# Exploring a nanobody interface with a Microbulbifer outer membrane protein

The target is an outer membrane protein from Microbulbifer.

Target sequence: MKSTSLLAAALALVLGAGQAFADYEKGSIILRMGAGLVDPDDDSNWLRLDGTQLPDTRLYVDDGESATITGTWLFADHWGLGLLAAFPFNHDLKVSGLPDPAGGTPLGRINLGDTDQLPPTLTVQWFPVCVESWVQPYVGLGINYTTFMDENISRTANDYFMMVLGAQAGAHLKLDDSWGLAGELGIDIALGRESRWLVNAAVWYLDLDTEARIRFPTNFGRTVIKTDIDFDPWVYSVGIGYRF

Starting nanobody, numbered sequentially along its chain: EVQLVESGGGLVQPGGSLRLSCAASRFTISTYILYWVRQAPGKGLEWVSEIIGIVDVIKYPDSVKGRFTISRDNAKNTLYLQMNSLRPEDTAVYYCAAQGVYVDSNGQFTRLDYRGQGTLVTVSS

Here is the predicted structure of the unmutated complex.
């Protein structure tokens, strides 16, 4: 459902473009497709099992890759409204510091599971160079909304929960949606002085915080393990675009 | 042979107190999930208290919260249930139980479950 809305928006942008051959001036629309990387600068607090802190535990988030669709609508010369959209990014999740049932030192980093996420991001962009330049650097500032889906718990983590923590069935993982600030830096380079085709590279820094919750049934009802985690990712994209 | 042996049951008047003990032999209780269950005459098993030993998390159902206290002494390898403000509906056979994990030389987990024979608690005037 959400992915069909993004496709409809992208198609509307393409269909709405006129035959104007304007440079980066008021009314211009740029549509880009690329390869994206979400590189979290992750940090979490201690995991809490039904409110009891588990000392020296931490949740980790690995990089995710996907395809990006980005766009810019120049609502004025030198100023645009930017949208970052993408197919879902898959991130592996790991946890460290859980007690070892054999005793001794806590367990190291074990596979917890994975999640998909979508980080649609809307920015106001400033294009400082001349509107007719074939090289267009820009900076942006805006807001990010991130939603998580298809959260999974690994067999290794489920085995730990069942064997060590008393889980009677497989655990469920949920991460909360996030709203935050976003910064953007990018560059468009035309493939020739008169070309409407371009290459793009961009980077975003997103203020992305969430709460991870793991739930499983036990003899005394449901147990909930919680942790607050800062993704705060750098998002990179390189691709090809078209100026309408 | 692994054993859990309950003791401390008996007859007590309403409002009284008892302390149940559960001595474990041939395994160390410190990393096990330890719990008490009870079975009143003609009824099913009811969970009374739980301690997840490896993380030291304790749980009680509402029926006993505030009146019962689970504890353990790892040096004596013994689990306790302190029962205060006893009521006639607390009359039951009380069982000690443990769930644990055996980790073999290959690092593979095997679940181990043990249960004692039970001790009778009667709350009656």
């Amino acid at each position: 459902m959400k992915s069909t809305s993004l496709l409809a928006a992208a198609l509307a942008l393409v269909l709405g473009a006129g035959q104007a051959f304007a440079d980066y001036e008021k009314g211009s629309i740029i549509l880009r497709m690329g390869a994206g990387l979400v590189d979290p600068d992750d940090d979490s607090n201690w995991l809490r099992l039904d409110g009891t802190q588990l000392p020296d535990t931490r949740l980790y988030v690995d990089d995710g890759e996907s395809a990006t669709i980005t766009g810019t609508w120049l609502f004025a010369d030198h100023w645009g409204l930017g949208l970052l959209a993408a197919f879902p990014f898959n991130h592996d999740l790991k946890v460290s510091g859980l007690p070892d049932p054999a005793g001794g030192t806590p367990l190291g980093r074990i596979n917890l599971g994975d999640t998909d996420q979508l980080p649609p991001t809307l920015t106001v962009q400033w294009f400082p160079v001349c509107v007719e330049s074939w090289v267009q650097p820009y900076v942006g500032l805006g807001i990010n909304y991130t939603t998580f889906m298809d959260e999974n718990i690994s067999r290794t983590a489920n085995d730990y929960f069942m064997m060590v923590l008393g889980a009677q069935a497989g655990a469920h993982l949920k991460l909360d949606d996030s709203w935050g600030l976003a910064g953007e830096l990018g560059i468009d380079i035309a493939l020739g002085r008169e070309s409407r085709w371009l290459v793009n590279a961009a980077v975003w820094y997103l203020d992305l915080d969430t709460e991870a919750r793991i739930r499983f049934p036990t003899n005394f009802g449901r147990t909930v393990i919680k942790t607050d985690i800062d993704f705060d990712p750098w998002v990179y994209s390189v691709g090809i675009g078209y100026r309408f | 042979e692994v054993q859990l042996v309950e003791s401390g049951g008996g007859l007590v008047q309403p409002g009284g107190s008892l302390r149940l003990s559960c001595a474990a032999s041939r395994f160390t209780i410190s990393t096990y999930i330890l719990y008490w269950v009870r079975q009143a005459p003609g009824k099913g098993l009811e969970w009374v208290s739980e301690i997840i030993g490896i993380v030291d998390v304790i749980k009680y159902p509402d029926s006993v919260k505030g009146r019962f206290t689970i504890s353990r002494d790892n040096a004596k390898n013994t689990l306790y249930l302190q029962m205060n403000s006893l009521r006639p509906e607390d009359t039951a056979v009380y069982y000690c139980a443990a769930q644990g994990v055996y980790v073999d030389s290959n690092g593979q987990f095997t679940r181990l479950d043990y249960r004692g024979q039970g001790t009778l608690v009667t709350v009656s005037s």

Every structure and outcome here is a computed prediction, and no binding has been measured.

## 1. E50M+V55I

What happens when the binder's CDR2 loop trades a glutamate for methionine and a valine for isoleucine?

Result: E50M+V55I ranks higher than the start and becomes the running best. Met50 lies against target Phe220, as Glu50 did, and binder Ile33 and Tyr35 now join it. An uncharged side chain probably suits that aromatic ring better. Ile55 keeps target Leu54 and exchanges Leu165 for Pro99. Either mutation could be responsible.

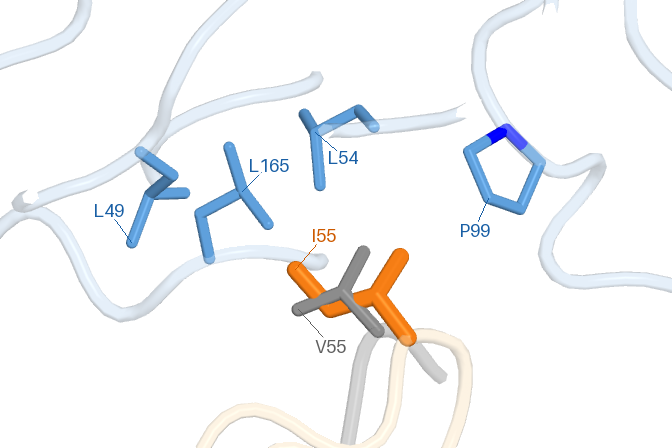
V55I, with the old side chain gray, the new one orange, and target Leu49, Leu54, Pro99 and Leu165 blue. These views use one predicted model apiece and draw its polar contacts as dashes; some don't hold up in repeat predictions, and the text doesn't count them.

## 2. F109W

How does a larger aromatic ring fare in CDR3?

Result: F109W is expected to help and is carried forward. In the running best, Phe109 only grazes target Met163, whereas Trp109 nestles against Pro101, Tyr160, Met163 and Val164. The broader ring seems to cover this nonpolar patch more fully.

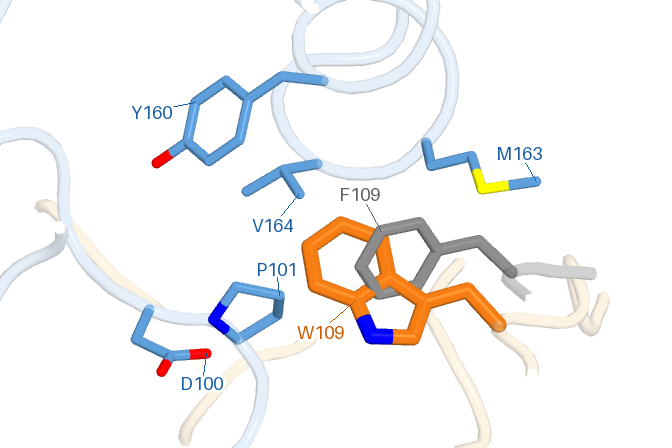
F109W beside target Pro101, Tyr160, Met163 and Val164.

## 3. Q99K+W109F

What if phenylalanine returns while binder Gln99 becomes lysine?

Result: Q99K+W109F ranks far lower and is dropped. The binder can no longer be placed reliably, so there are no new contacts to read. Phe109 was tolerated earlier, which casts suspicion on Lys99, a charge where glutamine had skimmed target Met162, Met163 and Gly166.

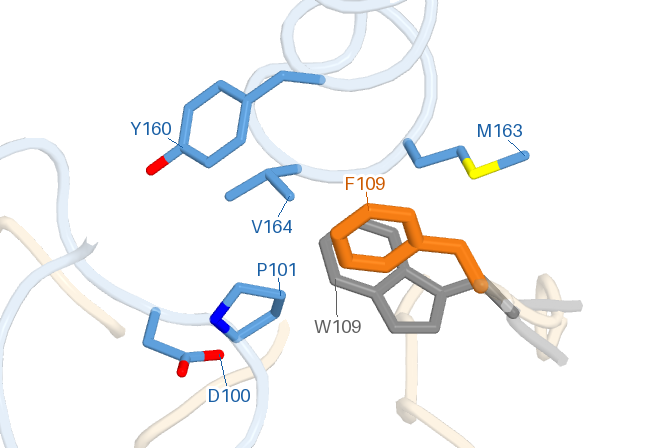
W109F beside target Pro101, Tyr160, Met163 and Val164.

## 4. K59D+R111P

What follows from reversing a CDR2 charge and putting proline in CDR3?

Result: K59D+R111P is expected to hurt greatly, so the running best stands. Lys59 formed a salt bridge with target Asp50 and a hydrogen bond to Thr223. Asp59 makes neither and rests against Phe220, possibly repelled by Asp50. Pro111 gives up arginine's faint contacts. The lost polar pairing is a plausible cause, though it is not isolated.

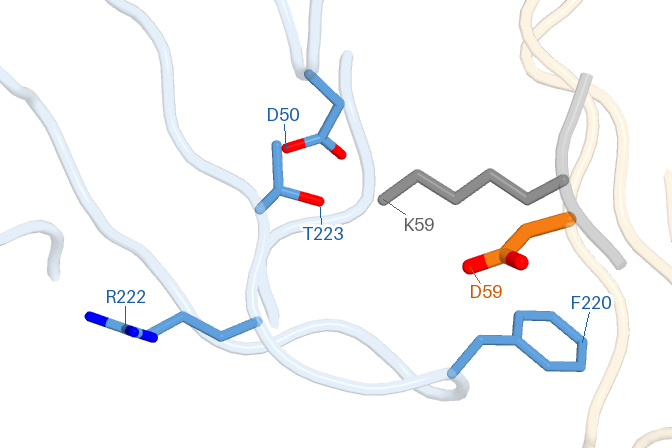
K59D with target Asp50, Phe220, Arg222 and Thr223.

## 5. I58K

Does it matter if binder Ile58 becomes lysine?

Result: I58K ranks lower and is not kept. Neither side chain touches the target consistently, so the contacts leave the drop unexplained.

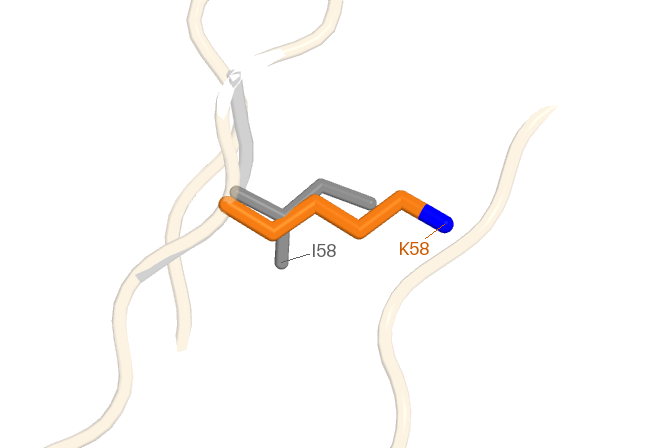
I58K, with no target residue near enough to draw.

## 6. I58K+R111P+L112K

How do Lys58 and Pro111 behave together with a lysine replacing Leu112?

Result: I58K+R111P+L112K ranks higher, and all three enter the running best. None of the new residues holds a target contact, although binder Thr31 now reaches target Pro101. A change in CDR3 shape is one possibility, but the contacts cannot establish it. A mutation that is unfavorable alone can thus belong to a favorable combination. Tolerance of Pro111 here also points toward K59D as the problem in variant 4.

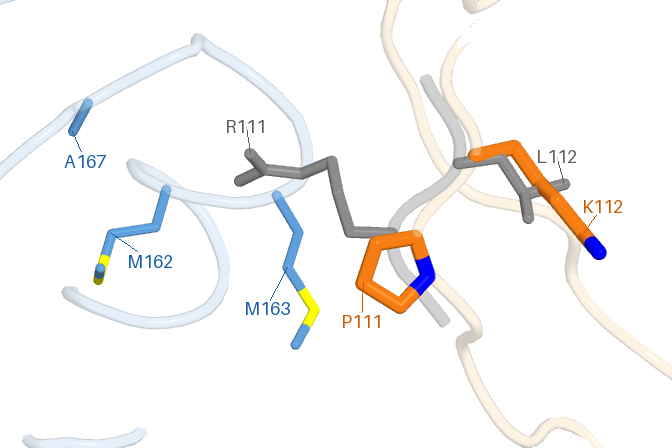
R111P+L112K with target Met162, Met163 and Ala167.

## 7. I55Q+Q99G

What if binder position 55 turns polar and position 99 loses its side chain?

Result: I55Q+Q99G ranks far lower and is set aside. No dependable binding arrangement emerges. Ile55 had sat among target Leu49, Leu54 and Pro99, nonpolar company that may suit glutamine poorly, while glycine could loosen CDR3. The two effects cannot be separated.

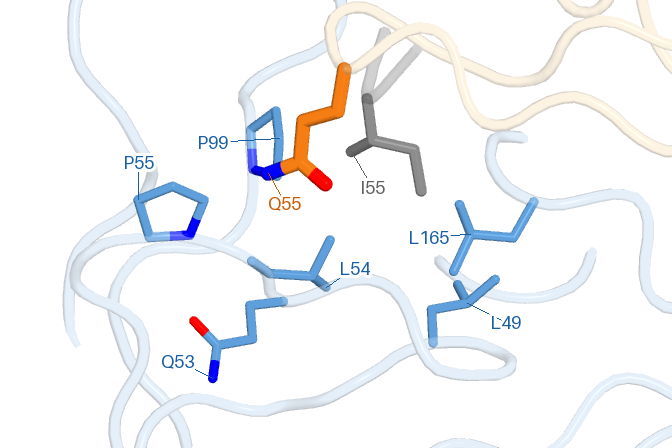
I55Q, with the variant overlaid on the earlier design's pose, near target Leu49, Leu54, Pro99 and Leu165.

## 8. I55V

What does returning binder position 55 to valine do?

Result: I55V ranks about the same, and Ile55 stays. Valine loses target Leu49 but retains Leu54 and Pro99. Either branched hydrophobic residue appears adequate, suggesting that Met50 supplied the gain in variant 1.

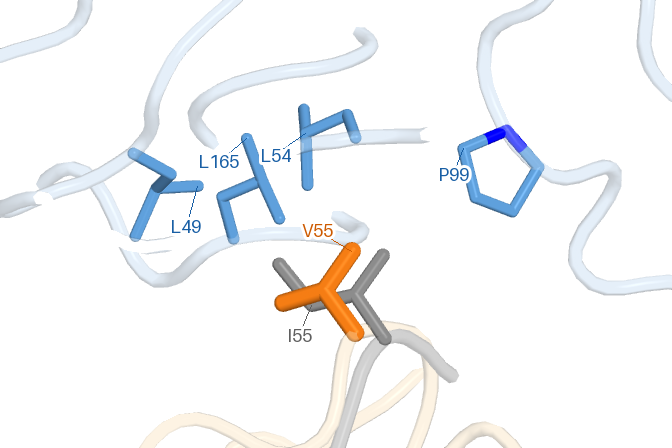
I55V among target Leu49, Leu54, Pro99 and Leu165.

## 9. V103W

How does tryptophan fare in place of binder Val103?

Result: V103W is expected to hurt badly and is discarded. Valine fitted against target Pro101 and Ala102, but tryptophan finds no lasting partner, and binder Thr31 also loses Pro101. The ring is probably too bulky to sit against this target loop.

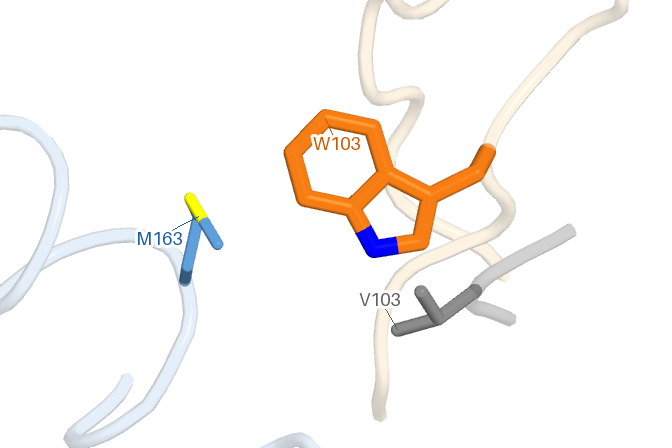
V103W, with the old binder overlaid on the new pose, and target Met163.

## 10. I52S+I54W+K59W

What happens when CDR2 receives a serine and two tryptophans?

Result: I52S+I54W+K59W ranks far lower, leaving the running best unchanged. The binder's placement becomes uncertain. Previously, Ile52 brushed the target, Ile54 fitted against its Pro99, Pro101 and Val164, and Lys59 paired with its Asp50. Crowding and loss of the salt bridge could both contribute.

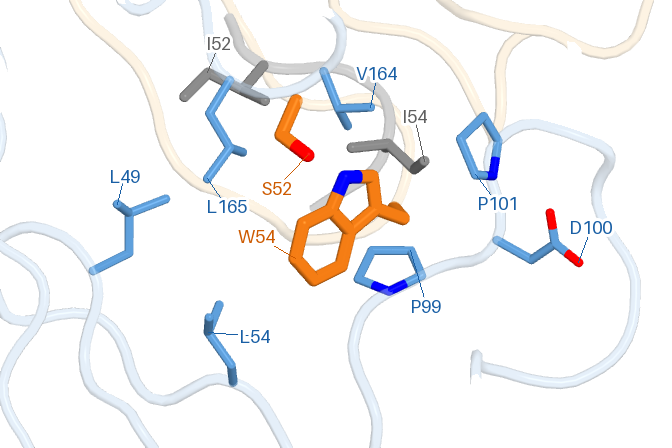
I52S+I54W near target Leu49, Pro99, Pro101, Val164 and Leu165.

## 11. M50E

What if glutamate alone is restored at binder position 50?

Result: M50E ranks lower, so methionine remains. Glu50 still meets target Phe220, but binder Ile33 no longer does. This single mutation supports the idea that the ring favors nonpolar neighbors, perhaps because shielding a charge from water is costly.

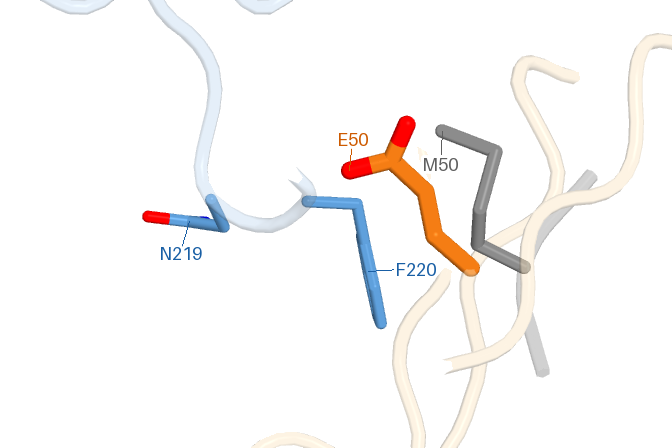
M50E beside target Asn219 and Phe220.

## 12. M50E+V57L

How does that glutamate fare alongside leucine at binder position 57?

Result: M50E+V57L is expected to hurt and is not adopted. Leu57 only skims target Leu49 and Thr52, where valine sat snugly. Target Phe220 keeps its contact with position 50 but exchanges binder Ile33 and Tyr35 for Lys59 and Pro61. Since M50E ranks lower by itself, leucine's share is unclear.

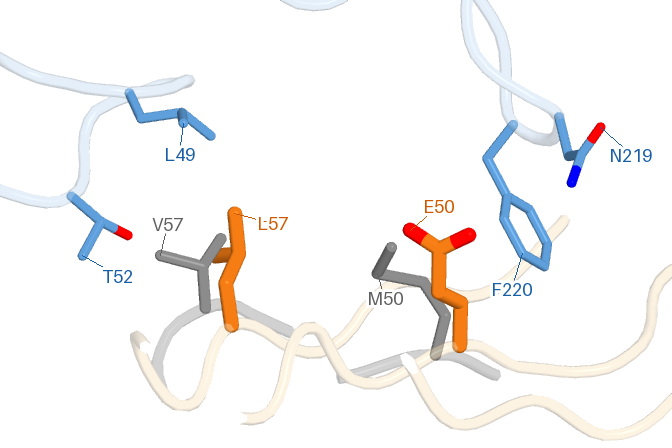
M50E+V57L with target Leu49, Thr52, Asn219 and Phe220.

## 13. Q99Y

What does tyrosine do in place of binder Gln99?

Result: Q99Y leaves the ranking essentially unchanged, and glutamine is retained. Gln99 lightly touches target Met162, Gly166, Gln168 and Asn219. Tyr99 hydrogen-bonds to the Met162 backbone and leans on Met163. The contacts do not reveal why these additions bring no advantage.

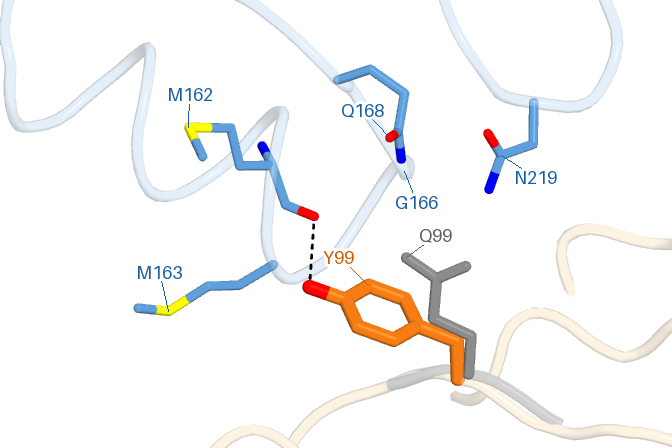
Q99Y with target Met162, Met163, Gly166, Gln168 and Asn219.

## 14. T31H+I33M+I55H

What comes of two histidines and a methionine spread across CDR1 and CDR2?

Result: T31H+I33M+I55H ranks far lower and is rejected. His31 keeps target Pro101 and adds Gly103, while Met33 keeps Phe220 but loses Leu165. His55 gains a hydrogen bond to target Tyr160 but loses Leu49, and binder Trp109 parts from Val164. Poorer hydrophobic fit may outweigh the new bond, though no single mutation can be blamed.

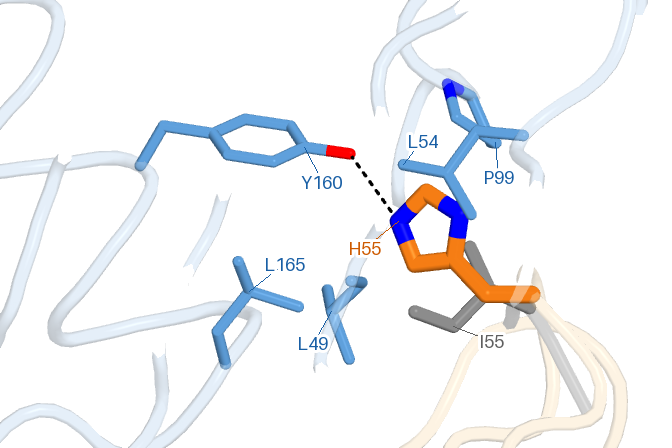
I55H among target Leu49, Leu54, Pro99, Tyr160 and Leu165.

## 15. I54L+I55T+V103L

What if the binder takes leucines at positions 54 and 103 and threonine at 55?

Result: I54L+I55T+V103L is expected to hurt, and the running best holds. Leu54 preserves isoleucine's contacts, but Thr55 loses target Leu49, and Leu103 leaves Pro101 and Ala102. Binder Val101 and Trp109 also lose Pro101, and Lys59 shifts its hydrogen bond from target Thr223 to the Phe220 backbone. The echo of V103W suggests a size limit at 103, without isolating it.

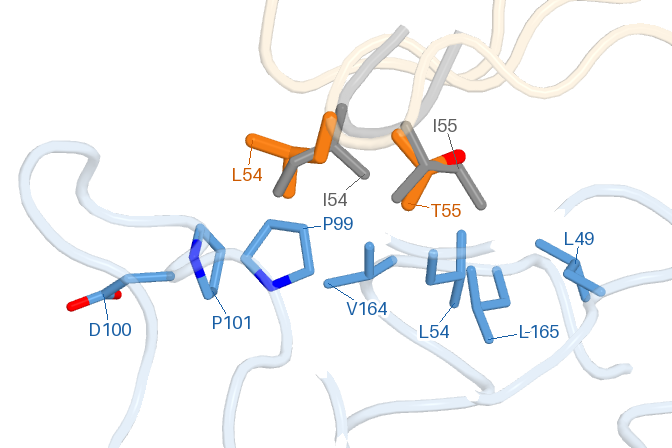
I54L+I55T near target Leu49, Leu54, Pro99, Pro101 and Val164.

## The resulting design

Variant 6 is the overall best, carrying E50M+V55I+I58K+F109W+R111P+L112K. It ranks far higher than the start, and its interface is predicted with confidence.

Final sequence: EVQLVESGGGLVQPGGSLRLSCAASRFTISTYILYWVRQAPGKGLEWVSMIIGIIDVKKYPDSVKGRFTISRDNAKNTLYLQMNSLRPEDTAVYYCAAQGVYVDSNGQWTPKDYRGQGTLVTVSS

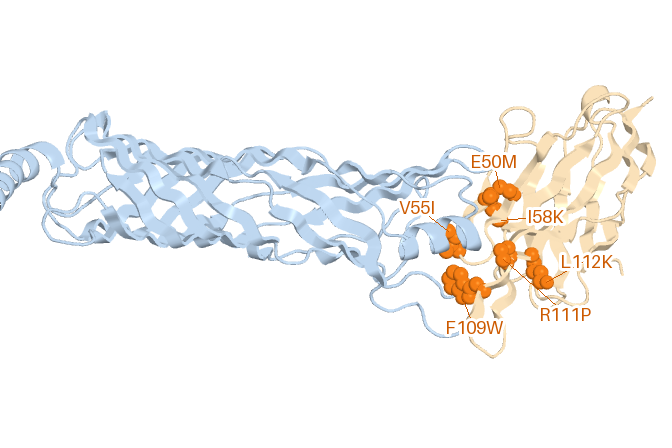
The final complex, with the target pale blue, the binder pale orange and side chains that differ from the start as orange spheres.

## What this target wants from a binder

The predictions favor a largely hydrophobic surface with carefully sized side chains. The clearest preferences are methionine over glutamate at binder position 50, joining Ile33, Tyr35 and Trp47 around target Phe220, and tryptophan over phenylalanine at 109, spanning target Pro101, Tyr160, Met163 and Val164.

Compact nonpolar residues fill out the modelled interface. Binder Ile54, Val101 and Val103 surround target Pro101, isoleucine or valine at 55 meets target Leu54 and Pro99, and Val57 covers target Leu49 and Thr52. Binder Lys59 provides the polar anchor to target Asp50 and Thr223.

The predictions argue against glutamate at binder position 50 and bulk at 103. Less certainly, because these mutations came in combinations, they disfavor polar residues at 55, replacing Lys59, and lysine or glycine at 99. Lys58, Pro111 and Lys112 are supported only as a set, and an extra hydrogen bond does not by itself promise stronger predicted binding.